Q: The target is a bacterial MpsC domain-containing protein of a Na+-translocating, membrane potential-generating system: MINEIKKNGKIIDELVTFFLKKKYHQLKMDLNYSQEKTIITIFLGKLTDREFDLIKECFSQKRDRAMEEYGWVLMGESEVSAELNLVGMCVDEFRMERIEEDFVMIELTRYH

The starting antibody Fv is: VH: DVQLKQSGPGLVQPSQSLSITCTVSGFSLTRYNIHWVRQSPGKGLEWLGVIWSDGSTDYNAAFISRLTISKDNSKSQVFFKMNSLQANDTGIYYCGRSYSGAIIGYWGQGTSVTVSS VL: DIQMTQTTSSLSASLGDRVTISCRASQDIRVHLNWYQQKPDGTVKLLIYYTQYLKSGVPSRFSGSGSGTDYSLTISNLEQEDIATYFCQQSYELPATFGGGTKLEIK

Here is the predicted structure of the unmutated complex.
């Protein structure tokens, strides 16, 4: 549980850095933490179709727990690259939806 | 201005078919999904099915044997057809729009359907 | 299928009151909970999506909360136009199921 708390902090850092660098300055995030899993929900304003598809592709990766360990080392080390691919390596499930044209929901699920 | 306007009959004989057309304006059927929901005294609100923007469909298992949803993107029309109506199919039938998933952001005015014996 | 329960079928309150309408899911729906308003003329509108987010144009006196299986809609400072039936709906999985509705009347 303690290790999972720090891992979630690294994921939040990466997500915030990525979206703020992309100039999404209105960012709402919800974190539901339990002993079994963590669910991170992100609400954004408008995304273009291309932006939506690129982000979806980053989260479509299959989690590899061995590769994930390298991801934890890399997260937060770079001033320039906030790589959603690093977050994607650490998630089991994702769901992306648009609510009308003005609102996007991203839901990331990690099992501990 | 987003509108979903429904047409179709109010009175249907038992074992007959129900056809409702949902004509949409203010958006493209190639970018949005159309759901169908009915309201009945016995069962309240029931989700019946959806036609997705790509033309694929999903149906409530309770209705899949007698329900067909189709569309004509160029005419901005979605077609609802349900066969073999019985008295317990009496209710109000709605079409509704979602961008993704099943959150229905805009609803048609409803079509009141009475199945009389 | 996920069952949605609104145990209160009707509710009577005065103008200016604060009311809370409850909704329970038969399993965890991970905040995929939406609220709809049906006016007496049959008109249906989305009020709240993902438990707490107001649809554009919905007055701020409406709010939602909850998690897991337990959710609620709160209406503050009731106005005459709030006479309606309120339905919760889960959009976590298909078929997207609805609660039985809570009819709100102003006495």
């Amino acid at each position: 549980m303690i290790n999972e708390i720090k891992k979630n902090g690294k994921i939040i850092d990466e997500l915030v850095t990525f979206f703020l660098k992309k100039k999404y300055h209105q960012l709402k995030m919800d974190l539901n933490y339990s002993q079994e899993k963590t669910i991170i929900t992100i609400f954004l304003g408008k995304l273009t179709d291309r932006e939506f598809d690129l982000i979806k592709e980053c989260f479509s990766q299959k989690r590899d727990r061995a590769m994930e360990e390298y991801g934890w080392v890399l997260m937060g080390e770079s001033e320039v690259s906030a790589e959603l691919n690093l977050v994607g390596m650490c998630v089991d499930e994702f769901r992306m939806e648009r609510i009308e044209e003005d609102f996007v929901m991203i839901e990331l699920t990690r099992y501990h | 201005d987003v509108q979903l306007k429904q047409s179709g009959p109010g009175l249907v004989q038992p074992s007959q078919s129900l056809s409702i057309t949902c004509t949409v304006s203010g958006f493209s059927l190639t970018r949005y999904n159309i759901h169908w929901v009915r309201q009945s005294p016995g069962k309240g609100l029931e989700w019946l099915g959806v036609i997705w923007s790509d033309g694929s469909t999903d149906y409530n298992a309770a209705f899949i044997s007698r329900l067909t949803i189709s569309k004509d993107n160029s005419k901005s029309q979605v077609f609802f057809k349900m066969n073999s109506l019985q008295a317990n199919d009496t209710g109000i039938y709605y079409c509704g729009r979602s961008y993704s998933g099943a959150i229905i952001g805009y609803w048609g005015q409803g079509t009141s359907v009475t199945v009389s014996s | 299928d996920i069952q949605m329960t609104q145990t209160t079928s009707s509710l009577s309150a005065s103008l200016g009151d604060r009311v809370t309408i409850s909704c329970r899911a038969s399993q965890d729906i991970r905040v995929h909970l939406n609220w709809y308003q049906q006016k007496p003329d049959g008109t249906v509108k989305l009020l709240i999506y993902y438990t707490q987010y107001l649809k554009s144009g919905v007055p701020s006196r409406f709010s939602g909360s909850g998690s897991g299986t337990d959710y609620s809609l709160t209406i503050s400072n009731l106005e005459q136009e709030d006479i309606a039936t309120y339905f919760c709906q889960q959009s976590y999985e298909l078929p997207a199921t609805f609660g039985g509705g809570t009819k709100l009347e102003i006495k």

How does it sit?

A: All structures and binding changes here are computed, not measured. Binder residues carry H: or L:, numbered sequentially along each chain; target residues have no prefix. The light chain covers strands bearing Phe43, Ile99, Phe103 and Met105, while the heavy chain meets Arg98 and the acidic Glu100–Glu101 loop.

Q: The first trial is H:G105R + L:Y50N + L:Y53F + L:S91N. H:Gly105 grazes Glu100, both tyrosines touch Phe43, and L:Ser91's backbone binds Arg95. Help, hindrance or neither?

A: A large predicted hindrance. No reliable pose emerges, and no single mutation can be blamed.

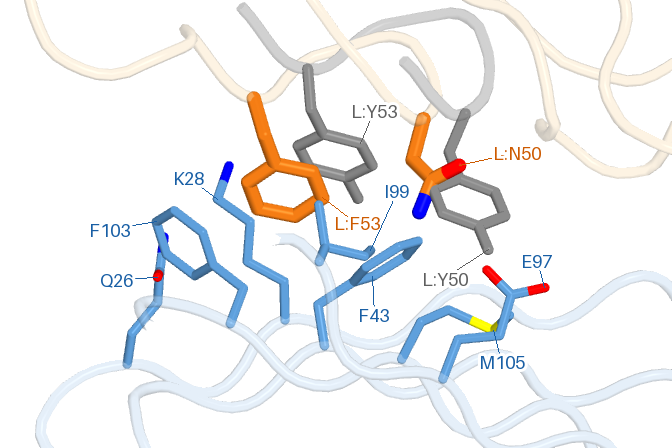
L:Y50N + L:Y53F near Lys28, Phe43 and Glu97, with old side chains gray, new ones orange and target residues blue. Here and below, any dashes link polar atoms that lie close in one sampled model; the text goes by what most predictions agree on, which may be fewer bonds.

Q: L:Tyr50 lies against Phe43, Ile99 and Met105 and hydrogen-bonds to Glu97. Does L:Y50F alone outperform the parent?

A: No, predicted binding is far worse, with uncertain placement. Only the hydroxyl is removed, so its bond to Glu97 probably matters in this parent.

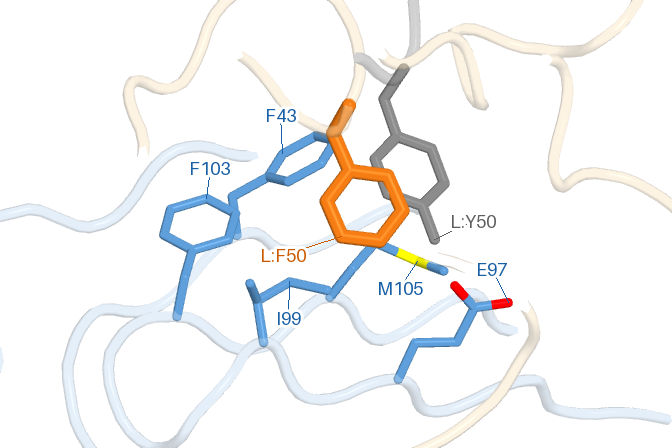
L:Y50F near Phe43, Glu97 and Ile99.

Q: In H:S100Q + L:H32R + L:Y53M + L:S91D, the original residues touch Arg98's backbone, Glu107, Phe43 and Arg95, respectively. Worse or better?

A: Much worse, by prediction. Without a dependable pose, the cause stays open.

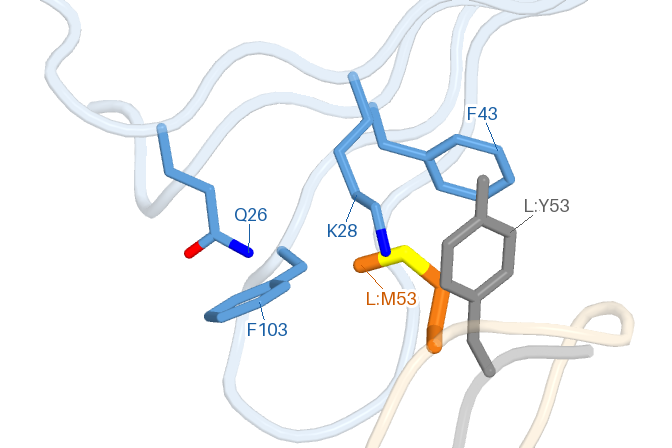
L:Y53M near Lys28, Phe43 and Phe103.

Q: H:Y32M + H:Y99Q + H:S100Y + H:G105R replaces residues hydrogen-bonding to Glu101 and Arg98, plus the glycine by Glu100. Is binding preserved?

A: No, it is predicted to fall sharply, leaving no trustworthy pose. The heavy chain may lose its hold around the loop.

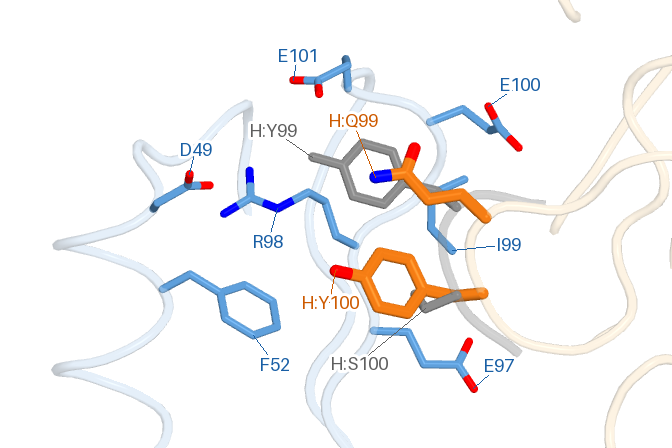
H:Y99Q + H:S100Y near Arg98 and Glu101.

Q: What is your verdict on H:R31K + H:Y99H + L:R30T + L:Y92K? The original residues contact Asp49, Arg98, Ile39 and Arg95, respectively.

A: Neither help nor hindrance, as modelled. H:Lys31 keeps the Asp49 salt bridge, H:His99 still rests on Arg98, and L:Lys92 retains the backbone bond to Arg95, though L:Thr30 only brushes Ile39. Charge and backbone contacts can survive substitution, which may explain the tolerance.

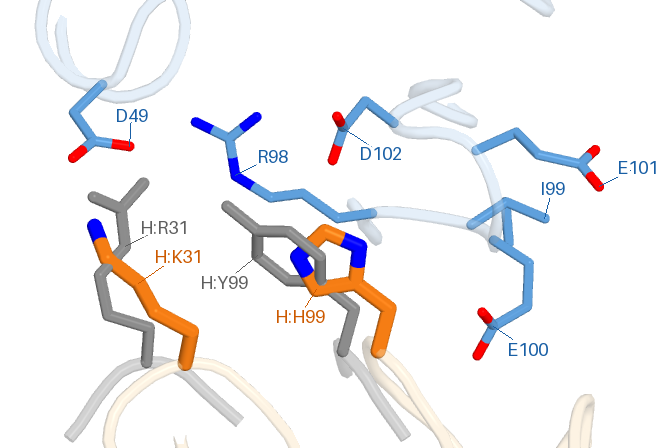
H:Y99H + H:R31K near Asp49 and Arg98.

Q: H:R97K + H:G105L + L:Y53S + L:S91N alters a salt bridge to Glu100, the glycine nearby, and contacts with Phe43 and Arg95. Does it beat the parent?

A: No, it is predicted to do far worse. The pose is too uncertain to show why.

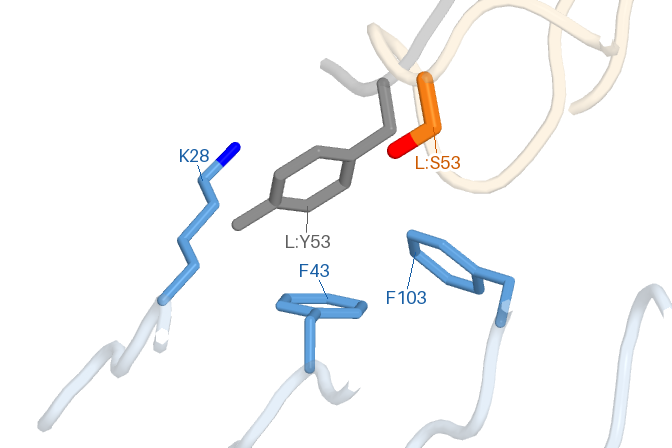
L:Y53S near Lys28, Phe43 and Phe103.

Q: H:R97F + L:Y50K + L:Y53G + L:S91R changes that salt bridge, both tyrosines on Phe43 and the serine by Arg95. Worse or better?

A: Far worse in the prediction, with no convincing pose. Lost aromatic packing and a positive charge beside Arg95 are plausible causes.

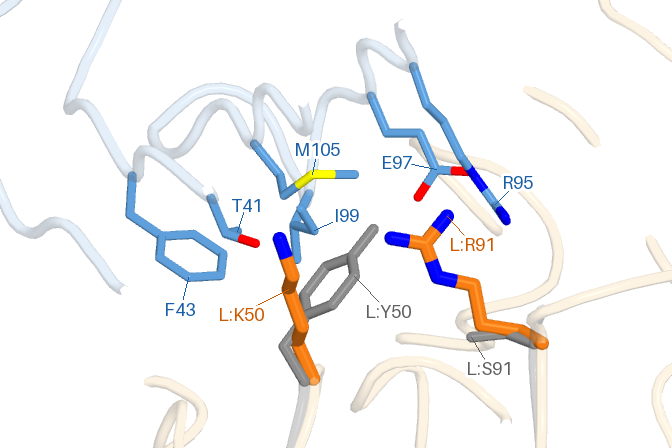
L:Y50K + L:S91R overlaid on the parent's pose, near Phe43, Arg95 and Glu97.

Q: Is binding preserved with H:S100V + H:G101K + H:I103V + H:G105E? The serine binds Arg98's backbone; the others skim Glu97, Ile99 and Glu100.

A: No, expected binding drops steeply and placement is unclear. H:Glu105 might repel Glu100, but it isn't tested alone.

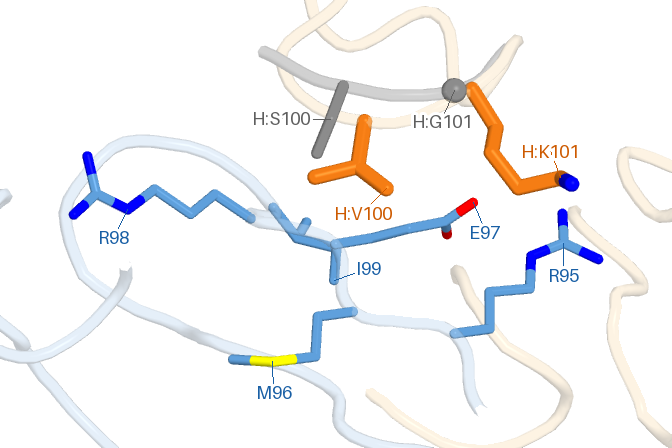
H:S100V + H:G101K overlaid on the parent's pose, near Glu97 and Arg98.

Q: What about H:G105L alone, at the glycine that grazes Glu100?

A: A predicted help, and it becomes the parent. Leucine settles against Ile99 and Glu100, probably filling space that glycine leaves empty. Glu100 trades its H:Arg97 salt bridge for hydrogen bonds to L:Tyr49 and L:Ser56, while H:Tyr32 loses its bond to Glu101. The earlier combination containing this leucine evidently masks its benefit.

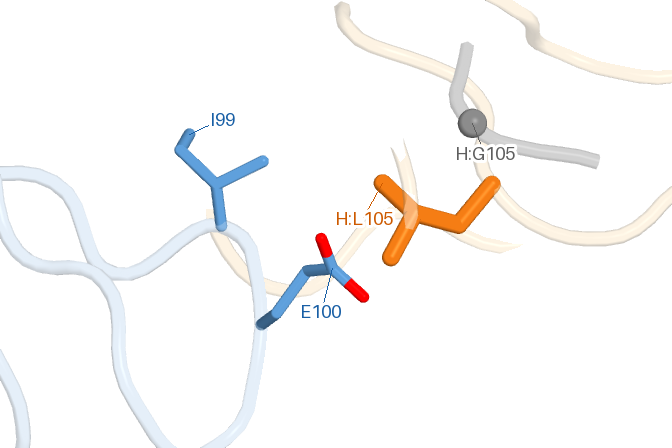
H:G105L near Ile99 and Glu100.

Q: H:Y99Q + H:L105K + L:Y53K + L:S56K replaces residues touching Arg98, Ile99, Phe43 and Glu100, respectively. Does it outperform the new parent?

A: No, it falls far short in the prediction, without a credible pose. Lysines may suit the hydrophobic contacts poorly.

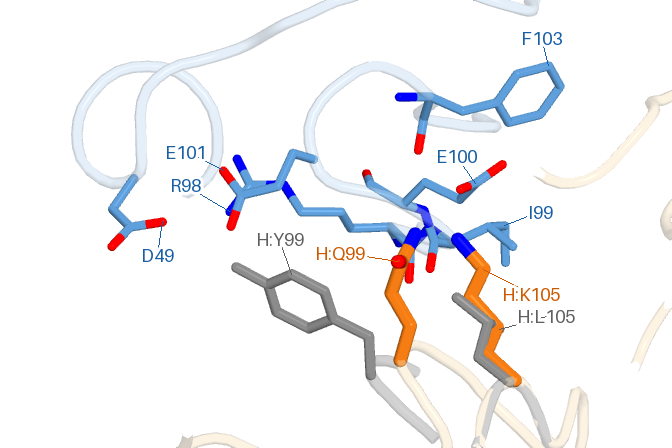
H:Y99Q + H:L105K overlaid on the parent's pose, near Arg98, Ile99 and Glu100.

Q: Is H:S100E + L:R30F + L:Y53M + L:Y92D worse or better? The parent's residues meet Glu97 and Arg98, Ile39, Phe43, and Arg95, in that order.

A: Worse, by prediction, despite new salt bridges from H:Glu100 to Arg98 and L:Asp92 to Arg95. L:Asp92 loses the backbone bond, and H:Leu105 leaves Ile99. H:Glu100 also lies against acidic Glu97, perhaps offsetting its gain.

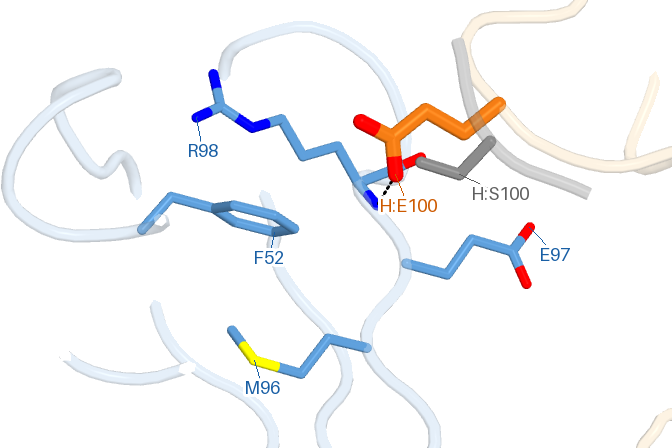
H:S100E near Glu97 and Arg98.

Q: Is binding preserved with H:Y99K + L:T51I + L:Y53F + L:E93S? H:Tyr99 hydrogen-bonds to Arg98, L:Tyr53 touches Phe43 and Phe103, and the others make no lasting contact.

A: Preserved and greatly improved, as computed; this becomes the parent. H:Lys99 forms a salt bridge with Glu101, L:Phe53 adds packing on Lys28, and H:Arg97 regains Glu100 as L:Tyr49 loses it. L:Arg30 reaches Glu107 and Thr109. L:Ile51 and L:Ser93 make no steady contact, and the credit can't be assigned from this trial.

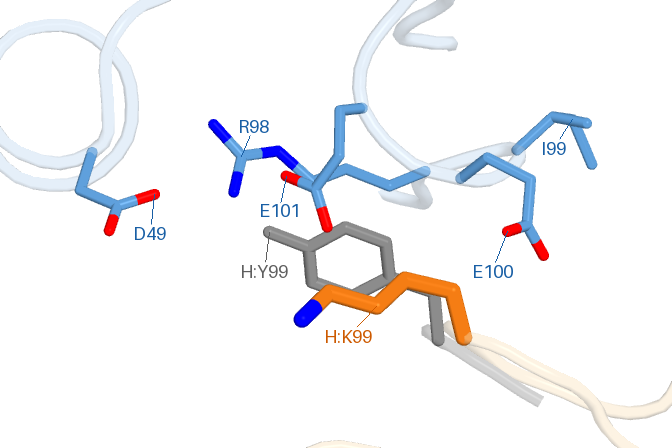
H:Y99K near Arg98, Glu100 and Glu101.

Q: H:K99Y puts tyrosine back in place of the lysine paired with Glu101. Help, hindrance or neither?

A: Neither, the prediction says, so lysine stays. Tyrosine hydrogen-bonds to Arg98 and rests on Glu101, while H:Arg97 loses its salt bridge. The preceding gain therefore probably comes from the light-chain mutations, individually or together.

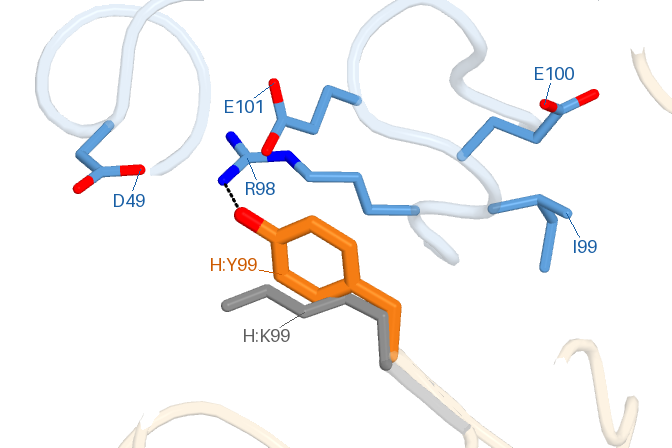
H:K99Y near Arg98 and Glu101.

Q: H:Y32D + H:S100A + L:Y49F + L:Y50A changes residues bonded to Glu101, Arg98 and Glu97, plus L:Tyr49 on Ile99 and Phe103. Does it beat the parent?

A: No, predicted binding is much worse. L:Phe49 keeps its packing, but those hydrogen bonds vanish and L:Ala50 reaches only Phe43. The losses probably add up.

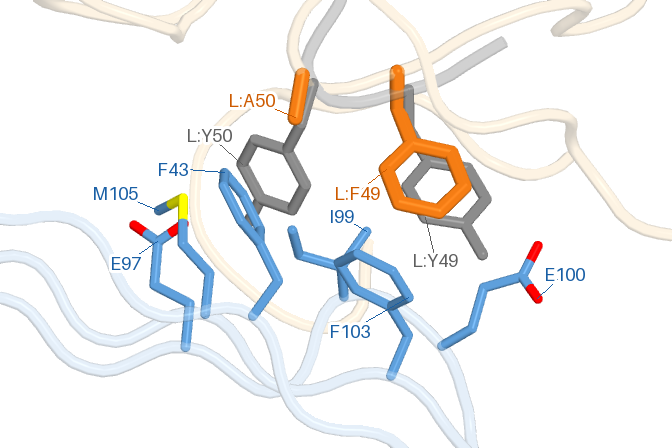
L:Y50A + L:Y49F near Phe43, Ile99 and Phe103.

Q: Worse or better with H:Y32N + H:Y106R + L:Y50D + L:Y92F? These tyrosines contact Glu101, Glu100 (faintly), Glu97 and its hydrophobic neighbors, and Arg95.

A: Far worse, as modelled, with no secure pose. L:Asp50 could repel Glu97, though the other mutations may contribute.

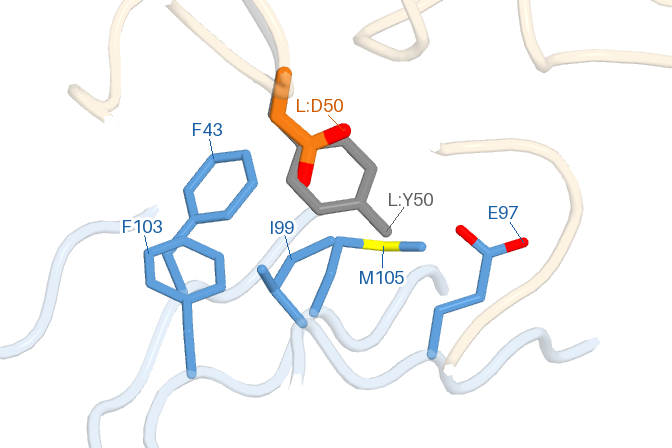
L:Y50D overlaid on the parent's pose, near Phe43, Glu97 and Ile99.

Q: Is binding preserved in H:S100D + L:R30G + L:Y50T + L:F53I? The serine binds Arg98, the arginine pairs with Glu107, and both rings cover Phe43 and Phe103.

A: No, it is predicted to weaken. H:Asp100 gains a salt bridge to Arg98, but L:Gly30 loses contact, L:Thr50 keeps only Phe43 and L:Ile53 only Phe103. The heavy chain's salt bridges to the acidic loop also go. These losses likely outweigh the gain.

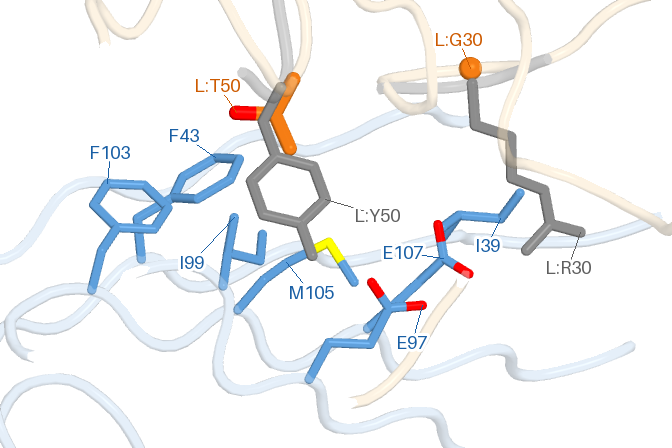
L:Y50T + L:R30G near Phe43, Glu97 and Glu107.

Q: L:Val31 rests on Thr41 and Phe43. What is your verdict on L:V31K?

A: A predicted hindrance. Lysine forms a salt bridge with Asp30 but abandons valine's packing, and L:Arg30 stops packing against Glu107. Close nonpolar contact seems worth more here than a charge pair.

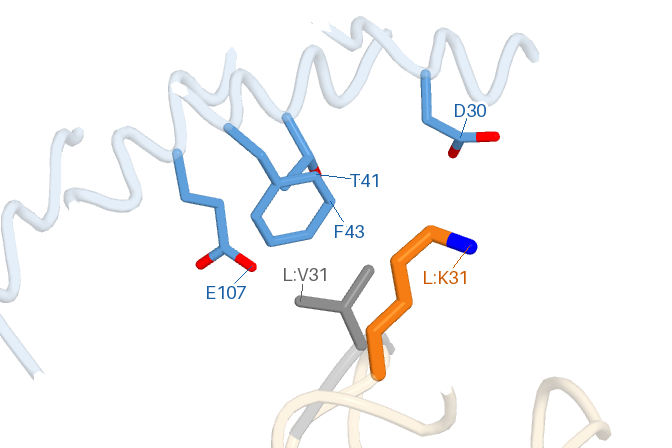
L:V31K near Asp30, Thr41 and Phe43.

Q: In H:K99L + H:Y106T + L:Y50N + L:Y92F, the outgoing residues touch Glu101, Glu100 (faintly), Glu97 and its hydrophobic neighbors, and Arg95. Does it outperform the parent?

A: No, predicted performance is on par, so the parent stays. H:Leu99 lies along Arg98 through Glu101, L:Phe92 keeps the backbone bond, and L:Asn50 touches only Phe43. New heavy-chain contacts, including H:Arg31 with Asp49, may compensate, but the contacts don't fully explain why losing L:Tyr50 is tolerated here.

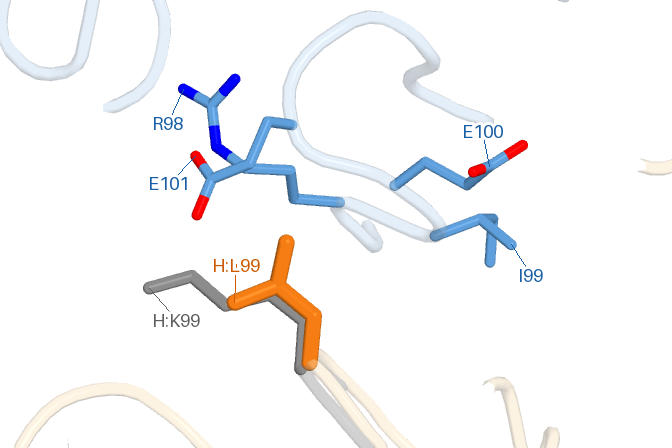
H:K99L near Arg98, Ile99 and Glu101.

Q: Which design is best overall?

A: The one carrying H:Y99K + H:G105L + L:T51I + L:Y53F + L:E93S, with a confidently modelled interface and far better predicted binding than the start: VH: DVQLKQSGPGLVQPSQSLSITCTVSGFSLTRYNIHWVRQSPGKGLEWLGVIWSDGSTDYNAAFISRLTISKDNSKSQVFFKMNSLQANDTGIYYCGRSKSGAIILYWGQGTSVTVSS VL: DIQMTQTTSSLSASLGDRVTISCRASQDIRVHLNWYQQKPDGTVKLLIYYIQFLKSGVPSRFSGSGSGTDYSLTISNLEQEDIATYFCQQSYSLPATFGGGTKLEIK

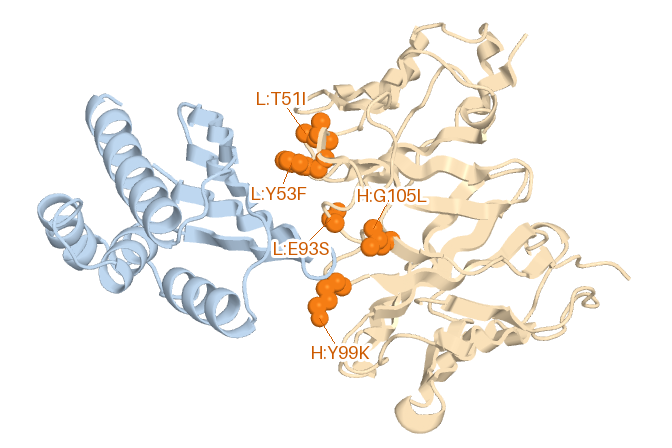
The final complex, with the target pale blue, the binder pale orange and side chains that differ from the start as orange spheres.

Q: What does this target want from a binder?

A: The predictions favor nonpolar cover over Phe43, Ile99 and Phe103, supplied by L:Val31, L:Tyr49, L:Tyr50 and L:Phe53. Tyrosine is the safest choice at L:50, where it also bonds to Glu97, although one combination tolerates asparagine.

Beside the acidic loop, they favor leucine over glycine at H:105. H:99 is permissive, with lysine and tyrosine performing alike. The best design also has H:Arg97 and H:Tyr32 holding Glu100 and Glu101, H:Ser100 bonded to Arg98's backbone, L:Arg30 and L:His32 meeting Glu107, and the L:91 and L:92 backbones binding Arg95.

The predictions discourage trading packing for salt bridges, as at L:31, and stripping several hydrogen bonds at once. Charged residues at H:105 and replacements at H:100 or L:91 appear only in weaker designs, though always alongside other mutations.